# Design review: an antibody Fv against a Weeksellaceae DRBM domain-containing protein

Target, a DRBM domain-containing protein from Weeksellaceae (residues unprefixed): MVADIEQLKQTIQAKGFRVEHYESPMQFNIIVQTKTGDHCFGEIFTGCNVNERIIIKNRACEKLKELIKQN

Starting Fv (heavy chain H: and light chain L:, each numbered sequentially): VH: EVQLVESGPALVKPTQTLTLTCSFSGFSVSTSPVYISWIRQPPGKALEWLALINLKPDNNYITYSSSLKTRLTISKDTSKSQVVLTMTNMDPVDTATYYCARITFSIRAKEYGLDLWGRGTLVTVSS VL: QPVLTQPPSASGTPGQRVTISCSGSSSNIGETSVSWYQQVPGTAPKLLIYGNSYRPSGVPDRFSGSKSATSASLAISGLQSEDEADYYCAAQDTSLNAFAVFGGGTKLTVL

Here is the predicted structure of the unmutated complex.
């Protein structure tokens, strides 16, 4: 699931959309800029353990897959 | 118009539970990560972060200040556009102006920020 | 006690450049980004800088921020009388699991 992020980013870029990926100890975010606007997927990591961070990233991947289907 | 308005009692007795409500309007809560955070400021003193909660209705993401965690509860009712903070066992040292503030992400800043603050509500804890 | 250290006061005359320092540690400024808040007395804080150096819309470009190692600086060029306020630095803190740890604030006086 998390390993799919780079493939999903490449798919989005191939559709002509800009994607930004930001990650630090305190946050995770992926932003996709489409013609309909900016789509932000991610969360603040404050207070998250390793498992909770994995869940956040997997949720973002599922939303990226949905965005790809709609565009 | 984007607004945040704090409401709650101006006076609380020691040991009582404080309940504060943040009413928000004028921005989307479903399309991107948006959070409400509570911050307090004792008179003449520095700001202190208390808690945050996400506003997206499909899940709850909550974080508390570690030093106050056992005394704080934050919740949301997105159908009413409200976030509620409770703080138990109030003491005179908890006298402060309590703010709610919005957290959003900026692509240009590459960061989350407290980008909109309510005007605050003063809570005095006194017997 | 505030987690980040700021000078308690600063001053300047109109047109001058002033800087306000903020000192932290590896668990906050060292590995997270810095924000700055302006608080005019009697009002709520206003976000001035975040992401170390980014100005939100509506903040004049005479405000600038920077960070080096575990310290940060806010610079105000072309100082104006309306800049008289309290200024707070903030960062996240990974050891405290805090979205914000704040400095003690700096009272800026425009002479």
């Amino acid at each position: 699931m998390v390993a799919d992020i780079e493939q999903l980013k490449q798919t989005i870029q191939a559709k002509g959309f800009r994607v930004e990926h930001y990650e630090s100890p305190m946050q995770f975010n992926i932003i996709v800029q489409t013609k309909t606007g900016d789509h932000c997927f991610g969360e603040i990591f404050t207070g998250c353990n390793v498992n909770e961070r994995i869940i956040i990233k997997n949720r973002a991947c599922e939303k990226l897959k949905e965005l790809i289907k709609q565009n | 118009e984007v607004q945040l308005v704090e409401s709650g009692p101006a006076l609380v007795k020691p040991t009582q539970t404080l309940t504060l409500t943040c009413s928000f309007s004028g921005f989307s809560v479903s399309t991107s990560p948006v959070y409400i955070s509570w911050i307090r400021q004792p008179p003449g003193k520095a700001l202190e972060w208390l808690a945050l909660i996400n506003l997206k209705p499909d899940n709850n993401y909550i974080t508390y200040s570690s030093s106050l965690k056992t005394r704080l509860t934050i919740s949301k009712d997105t159908s009413k556009s409200q976030v509620v903070l409770t703080m138990t066992n109030m003491d005179p040292v908890d006298t402060a102006t309590y703010y709610c503030a919005r957290i959003t992400f900026s692509i240009r800043a590459k960061e989350y920020g407290l980008d909109l603050w309510g005007r605050g509500t003063l809570v005095t804890v006194s017997s | 006690q505030p987690v980040l250290t700021q000078p308690p006061s600063a001053s300047g005359t109109p047109g001058q450049r002033v800087t306000i320092s903020c000192s932290g540690s590896s668990s906050n400024i060292g590995e997270t980004s810095v924000s700055w808040y302006q608080q005019v007395p009697g009002t709520a804080p206003k976000l001035l800088i975040y992401g170390n150096s980014y100005r939100p819309s509506g903040v004049p470009d005479r405000f600038s921020g920077s960070k080096s190692a575990t310290s940060a600086s806010l610079a105000i060029s072309g100082l104006q009388s309306e800049d008289e306020a309290d200024y707070y630095c903030a960062a996240q803190d990974t050891s405290l699991n805090a979205f914000a740890v704040f400095g003690g604030g700096t009272k800026l006086t425009v002479l």

All structures and binding effects described here were computed, not measured.

## 1. H:N59S

H:N59 in CDR-H2 only grazed target E43. Shortening it to serine was predicted to be beneficial, and this candidate became the current lead. The serine made no steady contact, but H:N54 gained a hydrogen bond to E43, while packing of H:Y61 against C48 and H:I103 against I44 was lost. The smaller side chain may have let the loop present a better donor to the carboxylate.

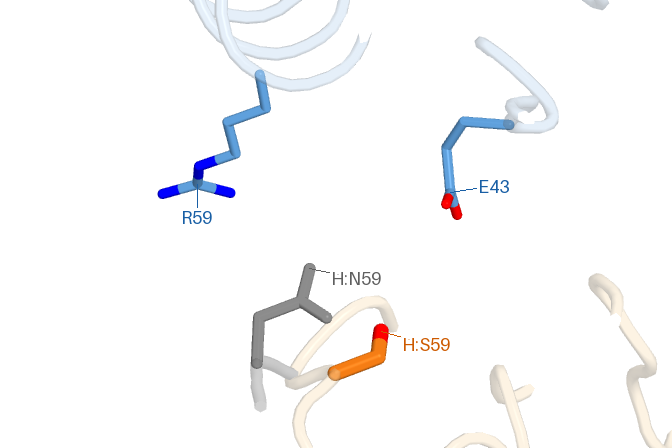
H:N59S near target E43 and R59, with the old side chain gray, the new one orange and target residues blue. Dashes in these pictures mark polar contacts in a single prediction; the text follows the consensus of the predictions, so the two can differ.

## 2. H:I107L/H:K110A/L:A98P

In CDR-H3, H:I107 lay against E20 and I31, and H:K110 against Y22; L:A98 in CDR-L3 brushed M26 and T46. The predicted effect was strongly negative, and the changes were dropped. No reliable pose emerged, so the cause remained uncertain, although alanine probably could not cover the Y22 ring as the long lysine had.

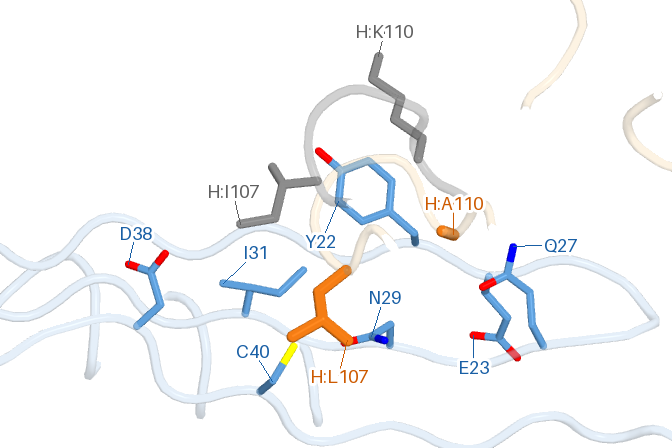
H:I107L/H:K110A laid onto the earlier design's pose, near target Y22, Q27 and I31.

## 3. H:S32R

H:S32 in CDR-H1 made only marginal contact with C40. Arginine here was predicted to be neutral, leaving the current lead in place. It packed against C40, and H:I103 regained I44, but the added contact may only have offset the cost of ordering a flexible, charged side chain.

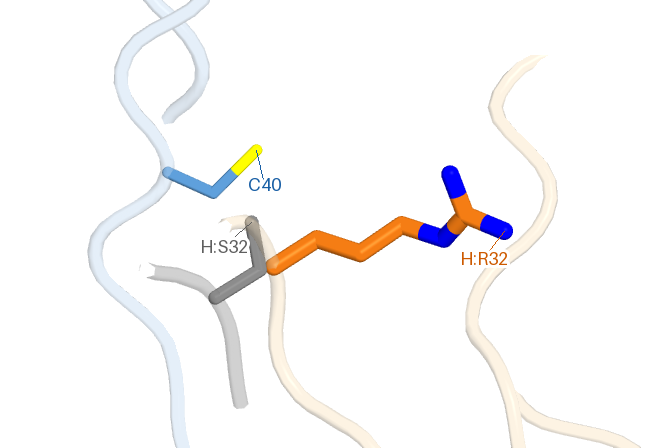
H:S32R beside target C40.

## 4. H:Y35S/H:I103V/L:F99Y

All three positions faced I44. H:Y35 in CDR-H1 hydrogen-bonded to its backbone and packed against it and E43, H:I103 in CDR-H3 grazed it, and L:F99 in CDR-L3 rested on it. The candidate was predicted to bind worse and was set aside.

L:Y99 kept the packing, but H:S35 and H:V103 hardly reached I44. Hydrogen bonds from H:Y61 to I44 and H:Y112 to N29 also disappeared. Serine's inability to span the distance to the target backbone was a plausible cause, though not an isolated one.

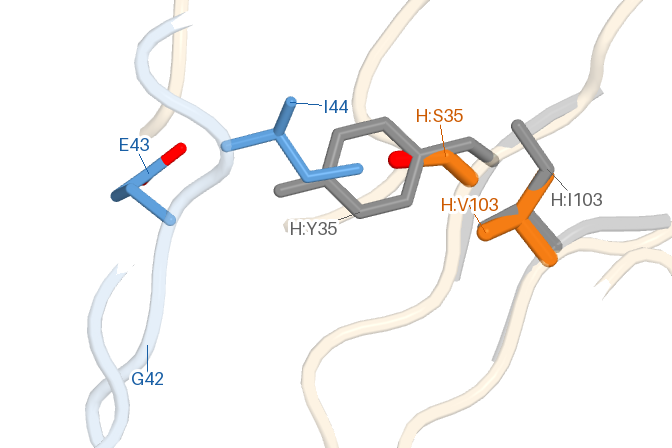
H:Y35S/H:I103V near target G42, E43 and I44.

## 5. H:L52W/H:Y61G/L:D93F

In CDR-H2, H:Y61 covered E43 and I44 and hydrogen-bonded to the I44 and T46 backbone, while H:L52 skimmed I44. L:D93 in CDR-L3 lightly touched M26. The calculation strongly disfavored this combination, and the current lead stood.

Both new aromatic rings reached I44, and L:F93 also met M26, but H:G61 had no steady contact and framework H:T63 lost its packing against T46. Added bulk apparently could not make up for an emptied, more flexible position 61, or itself disturbed the fit.

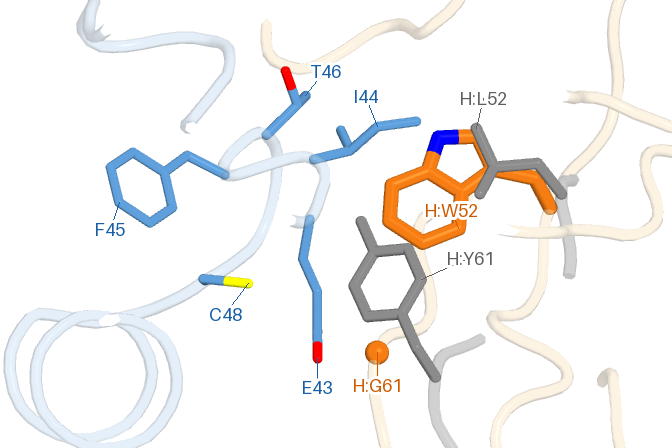
H:Y61G/H:L52W near target E43, I44 and T46.

## 6. H:Y35K/H:I107F/L:Q92F

H:Y35 contacted E43 and I44, H:I107 met E20 and I31, and L:Q92 in CDR-L3 lay against M26. This candidate was a far poorer predicted binder and was discarded.

H:K35 still touched I44 but lacked the backbone hydrogen bond. H:F107 kept only I31, and L:F92 spanned M26 and I44. Replacing tyrosine with a charge beside hydrophobic I44 was a likely liability, though either phenylalanine could have contributed.

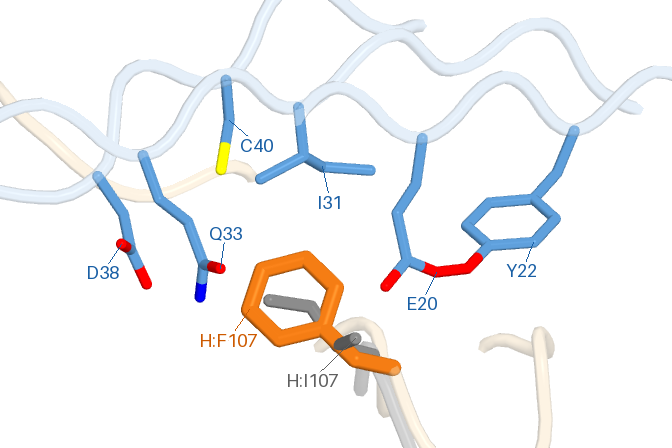
H:I107F near target E20, Y22, I31 and C40.

## 7. H:P33Y/L:D93Y

H:P33 in CDR-H1 sat against C40, and L:D93 was at the edge of M26. With tyrosine at both sites, the Fv was predicted to bind much worse, so neither was kept. The complex could not be modelled with confidence, leaving no contacts to explain the result. Crowding and the loss of proline's rigidity were both possibilities.

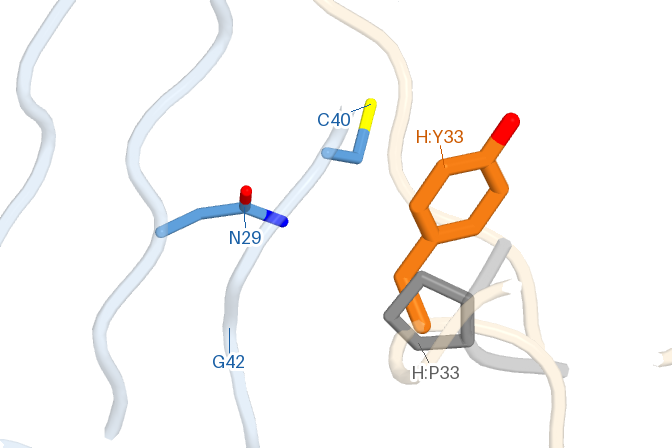
H:P33Y near target N29, C40 and G42.

## 8. H:Y61H/L:N97G

H:Y61 packed against E43 and I44 and bonded to the target backbone; L:N97 in CDR-L3 brushed M26, T46 and G47. The predicted effect was positive, and both changes entered the current lead.

H:H61 gave up the backbone bonds but hydrogen-bonded to E43, as did H:S59. H:D58 formed a salt bridge with K63, and H:I103 returned to I44, while L:G97 remained peripheral. A shorter ring able to donate to the carboxylate probably suited this site, although glycine may also have relaxed CDR-L3.

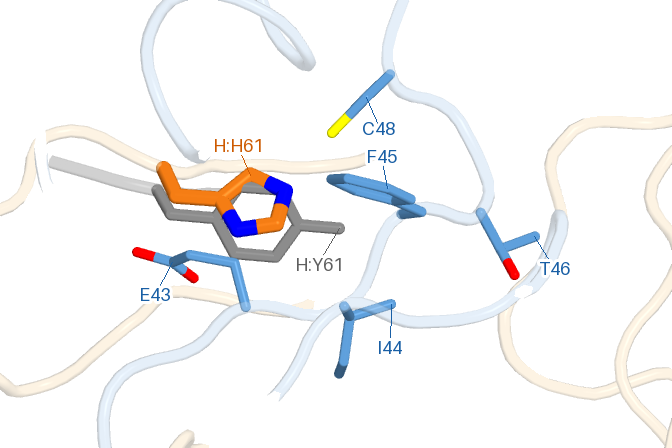
H:Y61H near target E43, I44 and T46.

## 9. H:S32A/L:D93M/L:F99Y

H:S32 and L:D93 made glancing contacts with C40 and T46, respectively, and L:F99 packed against I44. Together the changes were predicted to be deleterious and were not retained.

H:A32 met C40 and L:Y99 extended to T46, but L:M93 found no steady partner. H:P33 lost C40, and H:S59 lost its bond to E43, which may have outweighed the gains. L:F99Y had now appeared in two disfavored candidates, though never alone.

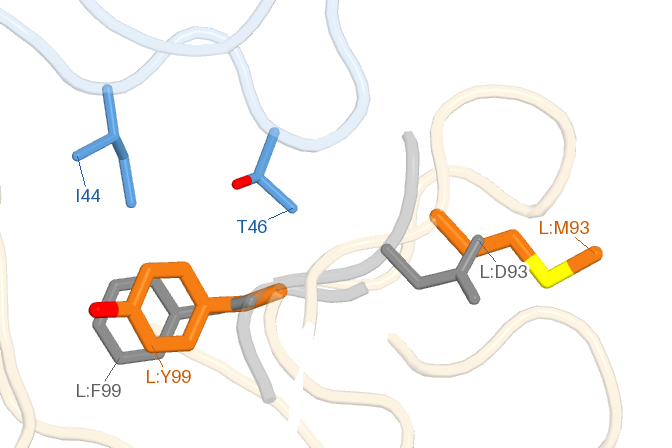
L:F99Y/L:D93M near target I44 and T46.

## 10. H:I107M/H:E111T/L:T94V

In CDR-H3, H:I107 rested on I31 and H:E111 hydrogen-bonded to Q27; L:T94 in CDR-L3 just reached P25. Predicted binding was essentially unchanged, and the current lead stayed.

Methionine preserved the I31 contact and valine packed against M26, but H:T111 only grazed Q27. Packing of H:I103 against I44 and H:Y112 against N29 was lost. Small gains and losses seemed to cancel.

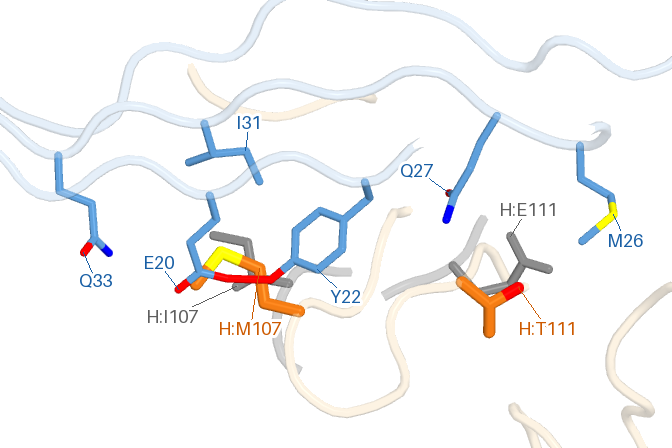
H:I107M/H:E111T near target M26, Q27 and I31.

## 11. H:N54R/H:K110Y/H:E111T

H:N54 in CDR-H2 hydrogen-bonded to E43, and H:E111 to Q27. H:K110 lay on Y22 and bonded to Q27 through its own backbone. The calculation disfavored this candidate, and it went no further.

H:R54 formed a salt bridge with E43 and a hydrogen bond to the G42 backbone, and H:Y110 kept the lysine's contacts. However, H:T111 lacked the Q27 bond, and H:I103 and L:Q92 lost packing against I44 and T46. The contacts did not clearly explain the outcome; the cost of desolvating arginine may have played a part.

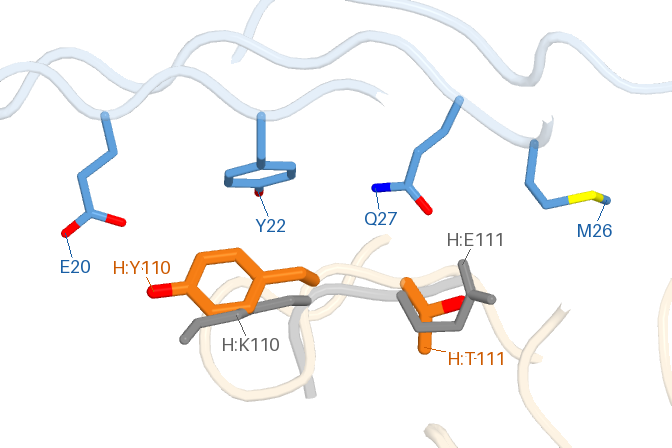
H:K110Y/H:E111T near target Y22, M26 and Q27.

## 12. H:H61R/L:A98P

H:H61 packed against and hydrogen-bonded to E43, while L:A98 skimmed T46. The pair was predicted to be neutral and was not adopted.

H:R61 made a salt bridge with E43 and reached the backbone of I44 and T46, but H:Y112 lost its N29 hydrogen bond and L:T32 its packing against M26. Arginine appeared to be a workable partner for E43, with its extra bonds offset elsewhere. Tolerance of L:A98P here also pointed toward the CDR-H3 changes as the problem in candidate 2.

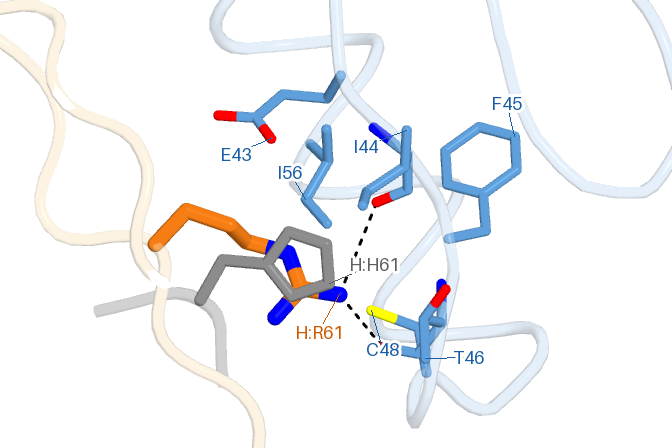
H:H61R near target E43, I44 and T46.

## 13. H:F105Q/H:Y112N

These CDR-H3 rings covered a broad surface. H:F105 touched Y22, N29 and I31, and H:Y112 touched Q27, N29, E43 and I44, with a hydrogen bond to N29. Their replacement gave a much poorer predicted binder, so both rings stayed.

H:Q105 bonded to the F28 backbone and H:N112 to Q27, but neither reproduced the packing. This face of the target's strands probably needed broad aromatic cover more than separate polar bonds, though the two losses could not be weighed individually.

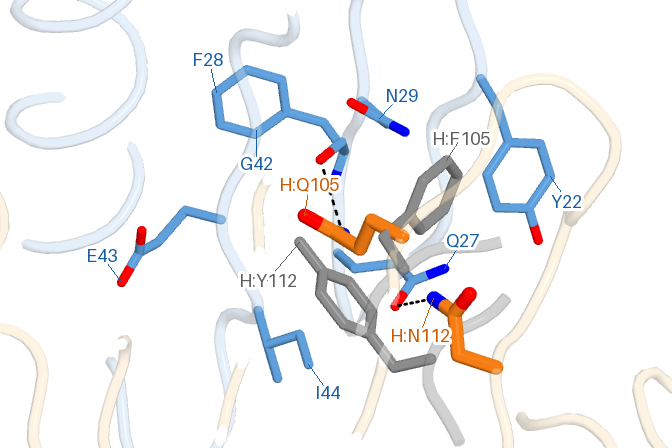
H:F105Q/H:Y112N near target Y22, Q27, F28, N29 and I44.

## 14. H:L52M/H:E111W/L:T94Y

H:L52 and L:T94 lightly touched I44 and P25, respectively, and H:E111 bonded to Q27. Enlarging all three was predicted to be strongly deleterious, and the current lead was kept.

H:M52 packed against I44, H:W111 against M26 and Q27, and L:Y94 against M26. The Q27 bond from position 111 vanished, along with packing of H:I103 against I44 and H:Y112 against N29. Two large rings converging on the M26 loop may have strained the surrounding fit.

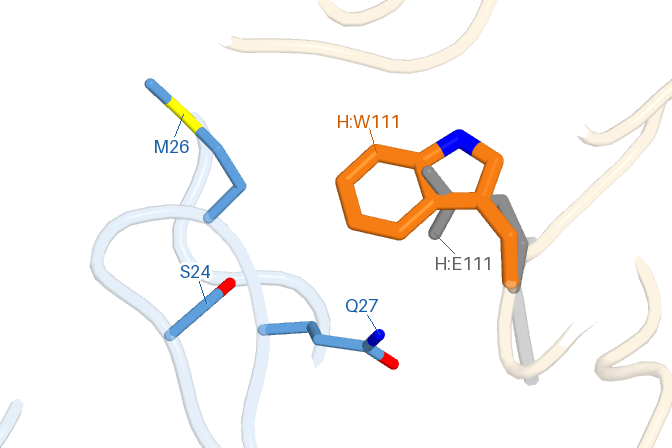
H:E111W near target S24, M26 and Q27.

## 15. H:S32R/H:H61Y/L:E31D

H:H61 was hydrogen-bonded to E43, whereas H:S32 only brushed C40 and L:E31 in CDR-L1 only brushed M26. This candidate, which restored the original tyrosine, was predicted to bind worse and was dropped.

H:Y61 recovered its backbone bonds, H:R32 formed a salt bridge with D38, and L:D31 grazed P25. The E43 bonds from positions 59 and 61 were lost, as was the bridge from H:D58 to K63. Since H:S32R alone had been neutral, the reversion was the likeliest cause, consistent with candidate 8.

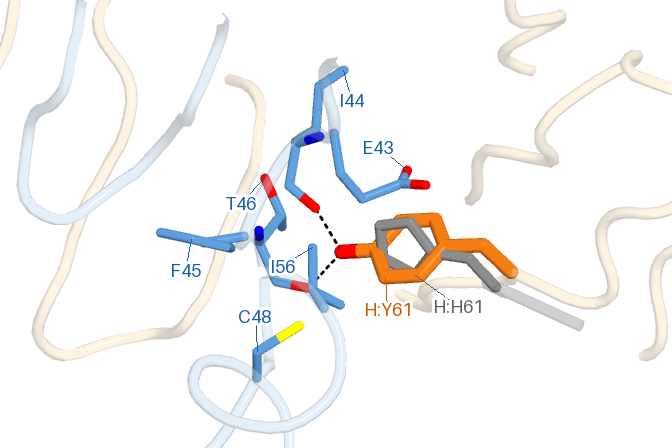
H:H61Y near target E43, I44, T46 and C48.

## 16. H:K56N/H:I107M/H:E111T

H:K56 in CDR-H2 had no steady contact, though it had sat near the like-charged K63 in the starting design. H:I107 touched I31, and H:E111 bonded to Q27. The calculation favored this set, which became the current lead.

H:N56 lightly touched K63, H:M107 spread across I31, D38 and C40, and H:T111 grazed Q27. H:F105 exchanged Y22 for C40, and H:K110 gained I31. Both CDR-H3 changes had been neutral alongside L:T94V, suggesting that relief of repulsion by H:K56N mattered, possibly together with the repacking.

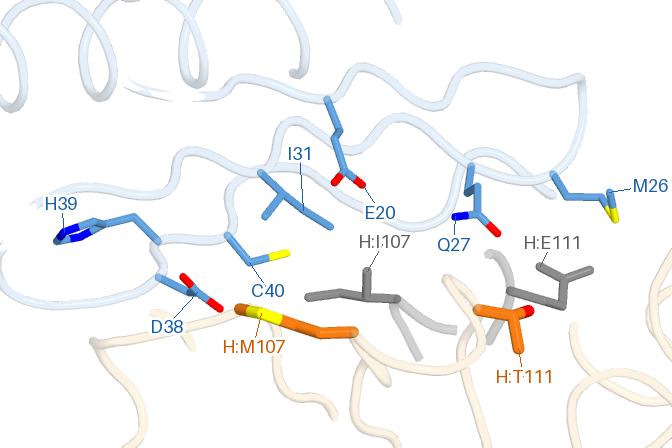
H:I107M/H:E111T near target Q27, I31, D38 and C40.

## 17. H:N54Q/H:S59H/L:S33T

H:N54 and H:S59 both hydrogen-bonded to E43, while L:S33 in CDR-L1 had no steady partner. The candidate was predicted to bind better and replaced the current lead.

H:H59 kept the E43 bond and added packing against E43 and helical R59. H:Q54 traded its bond for packing against E43, and L:T33 skimmed M26. H:T111 gained a Q27 bond, while H:D58 lost its salt bridge. Closer enclosure of E43 was a plausible reason, although no change was tested alone.

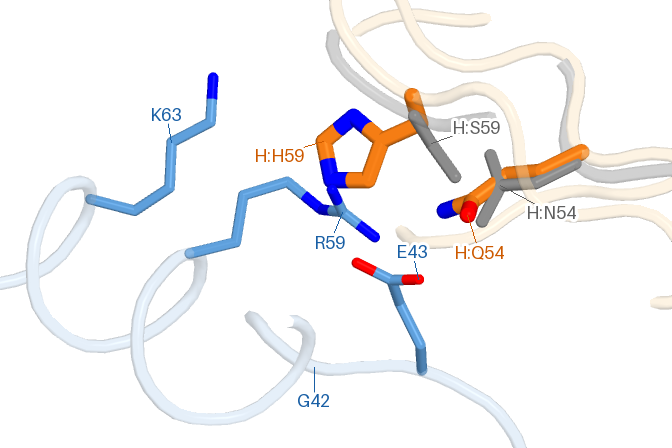
H:S59H/H:N54Q near target E43, R59 and K63.

## The best design and what this target wants

Candidate 17 was the best overall, with a confidently modelled interface and far better predicted binding than the start. It carried H:N54Q/H:K56N/H:N59H/H:Y61H/H:I107M/H:E111T/L:S33T/L:N97G.

Its sequence: VH: EVQLVESGPALVKPTQTLTLTCSFSGFSVSTSPVYISWIRQPPGKALEWLALIQLNPDHNHITYSSSLKTRLTISKDTSKSQVVLTMTNMDPVDTATYYCARITFSMRAKTYGLDLWGRGTLVTVSS VL: QPVLTQPPSASGTPGQRVTISCSGSSSNIGETTVSWYQQVPGTAPKLLIYGNSYRPSGVPDRFSGSKSATSASLAISGLQSEDEADYYCAAQDTSLGAFAVFGGGTKLTVL

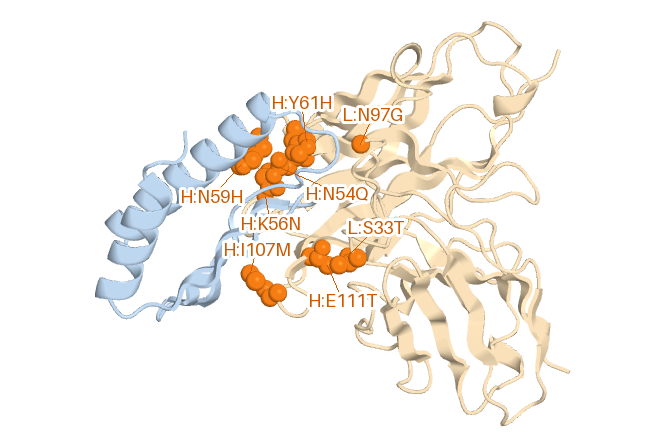
The whole final complex, with the target pale blue, the binder pale orange and side chains that differ from the start as orange spheres.

The predictions favored keeping an aromatic core: H:Y35, H:Y112 and L:F99 around target I44, and H:F105 over N29 and I31. Beside it, the best design had compact H:P33 against C40, flexible, hydrophobic H:M107 across I31 and C40, and long H:K110 over Y22.

Every favored candidate included a CDR-H2 change. There, the calculation preferred polar side chains around E43, notably hydrogen-bonding histidines at H:59 and H:61, and an uncharged H:56 near K63. Candidates that added arginine salt bridges brought no predicted gain.

Judged mostly from combined changes, the predictions argued against replacing the core rings with small or charged residues, stripping the side chain from H:61 or H:110, and adding large aromatics around M26.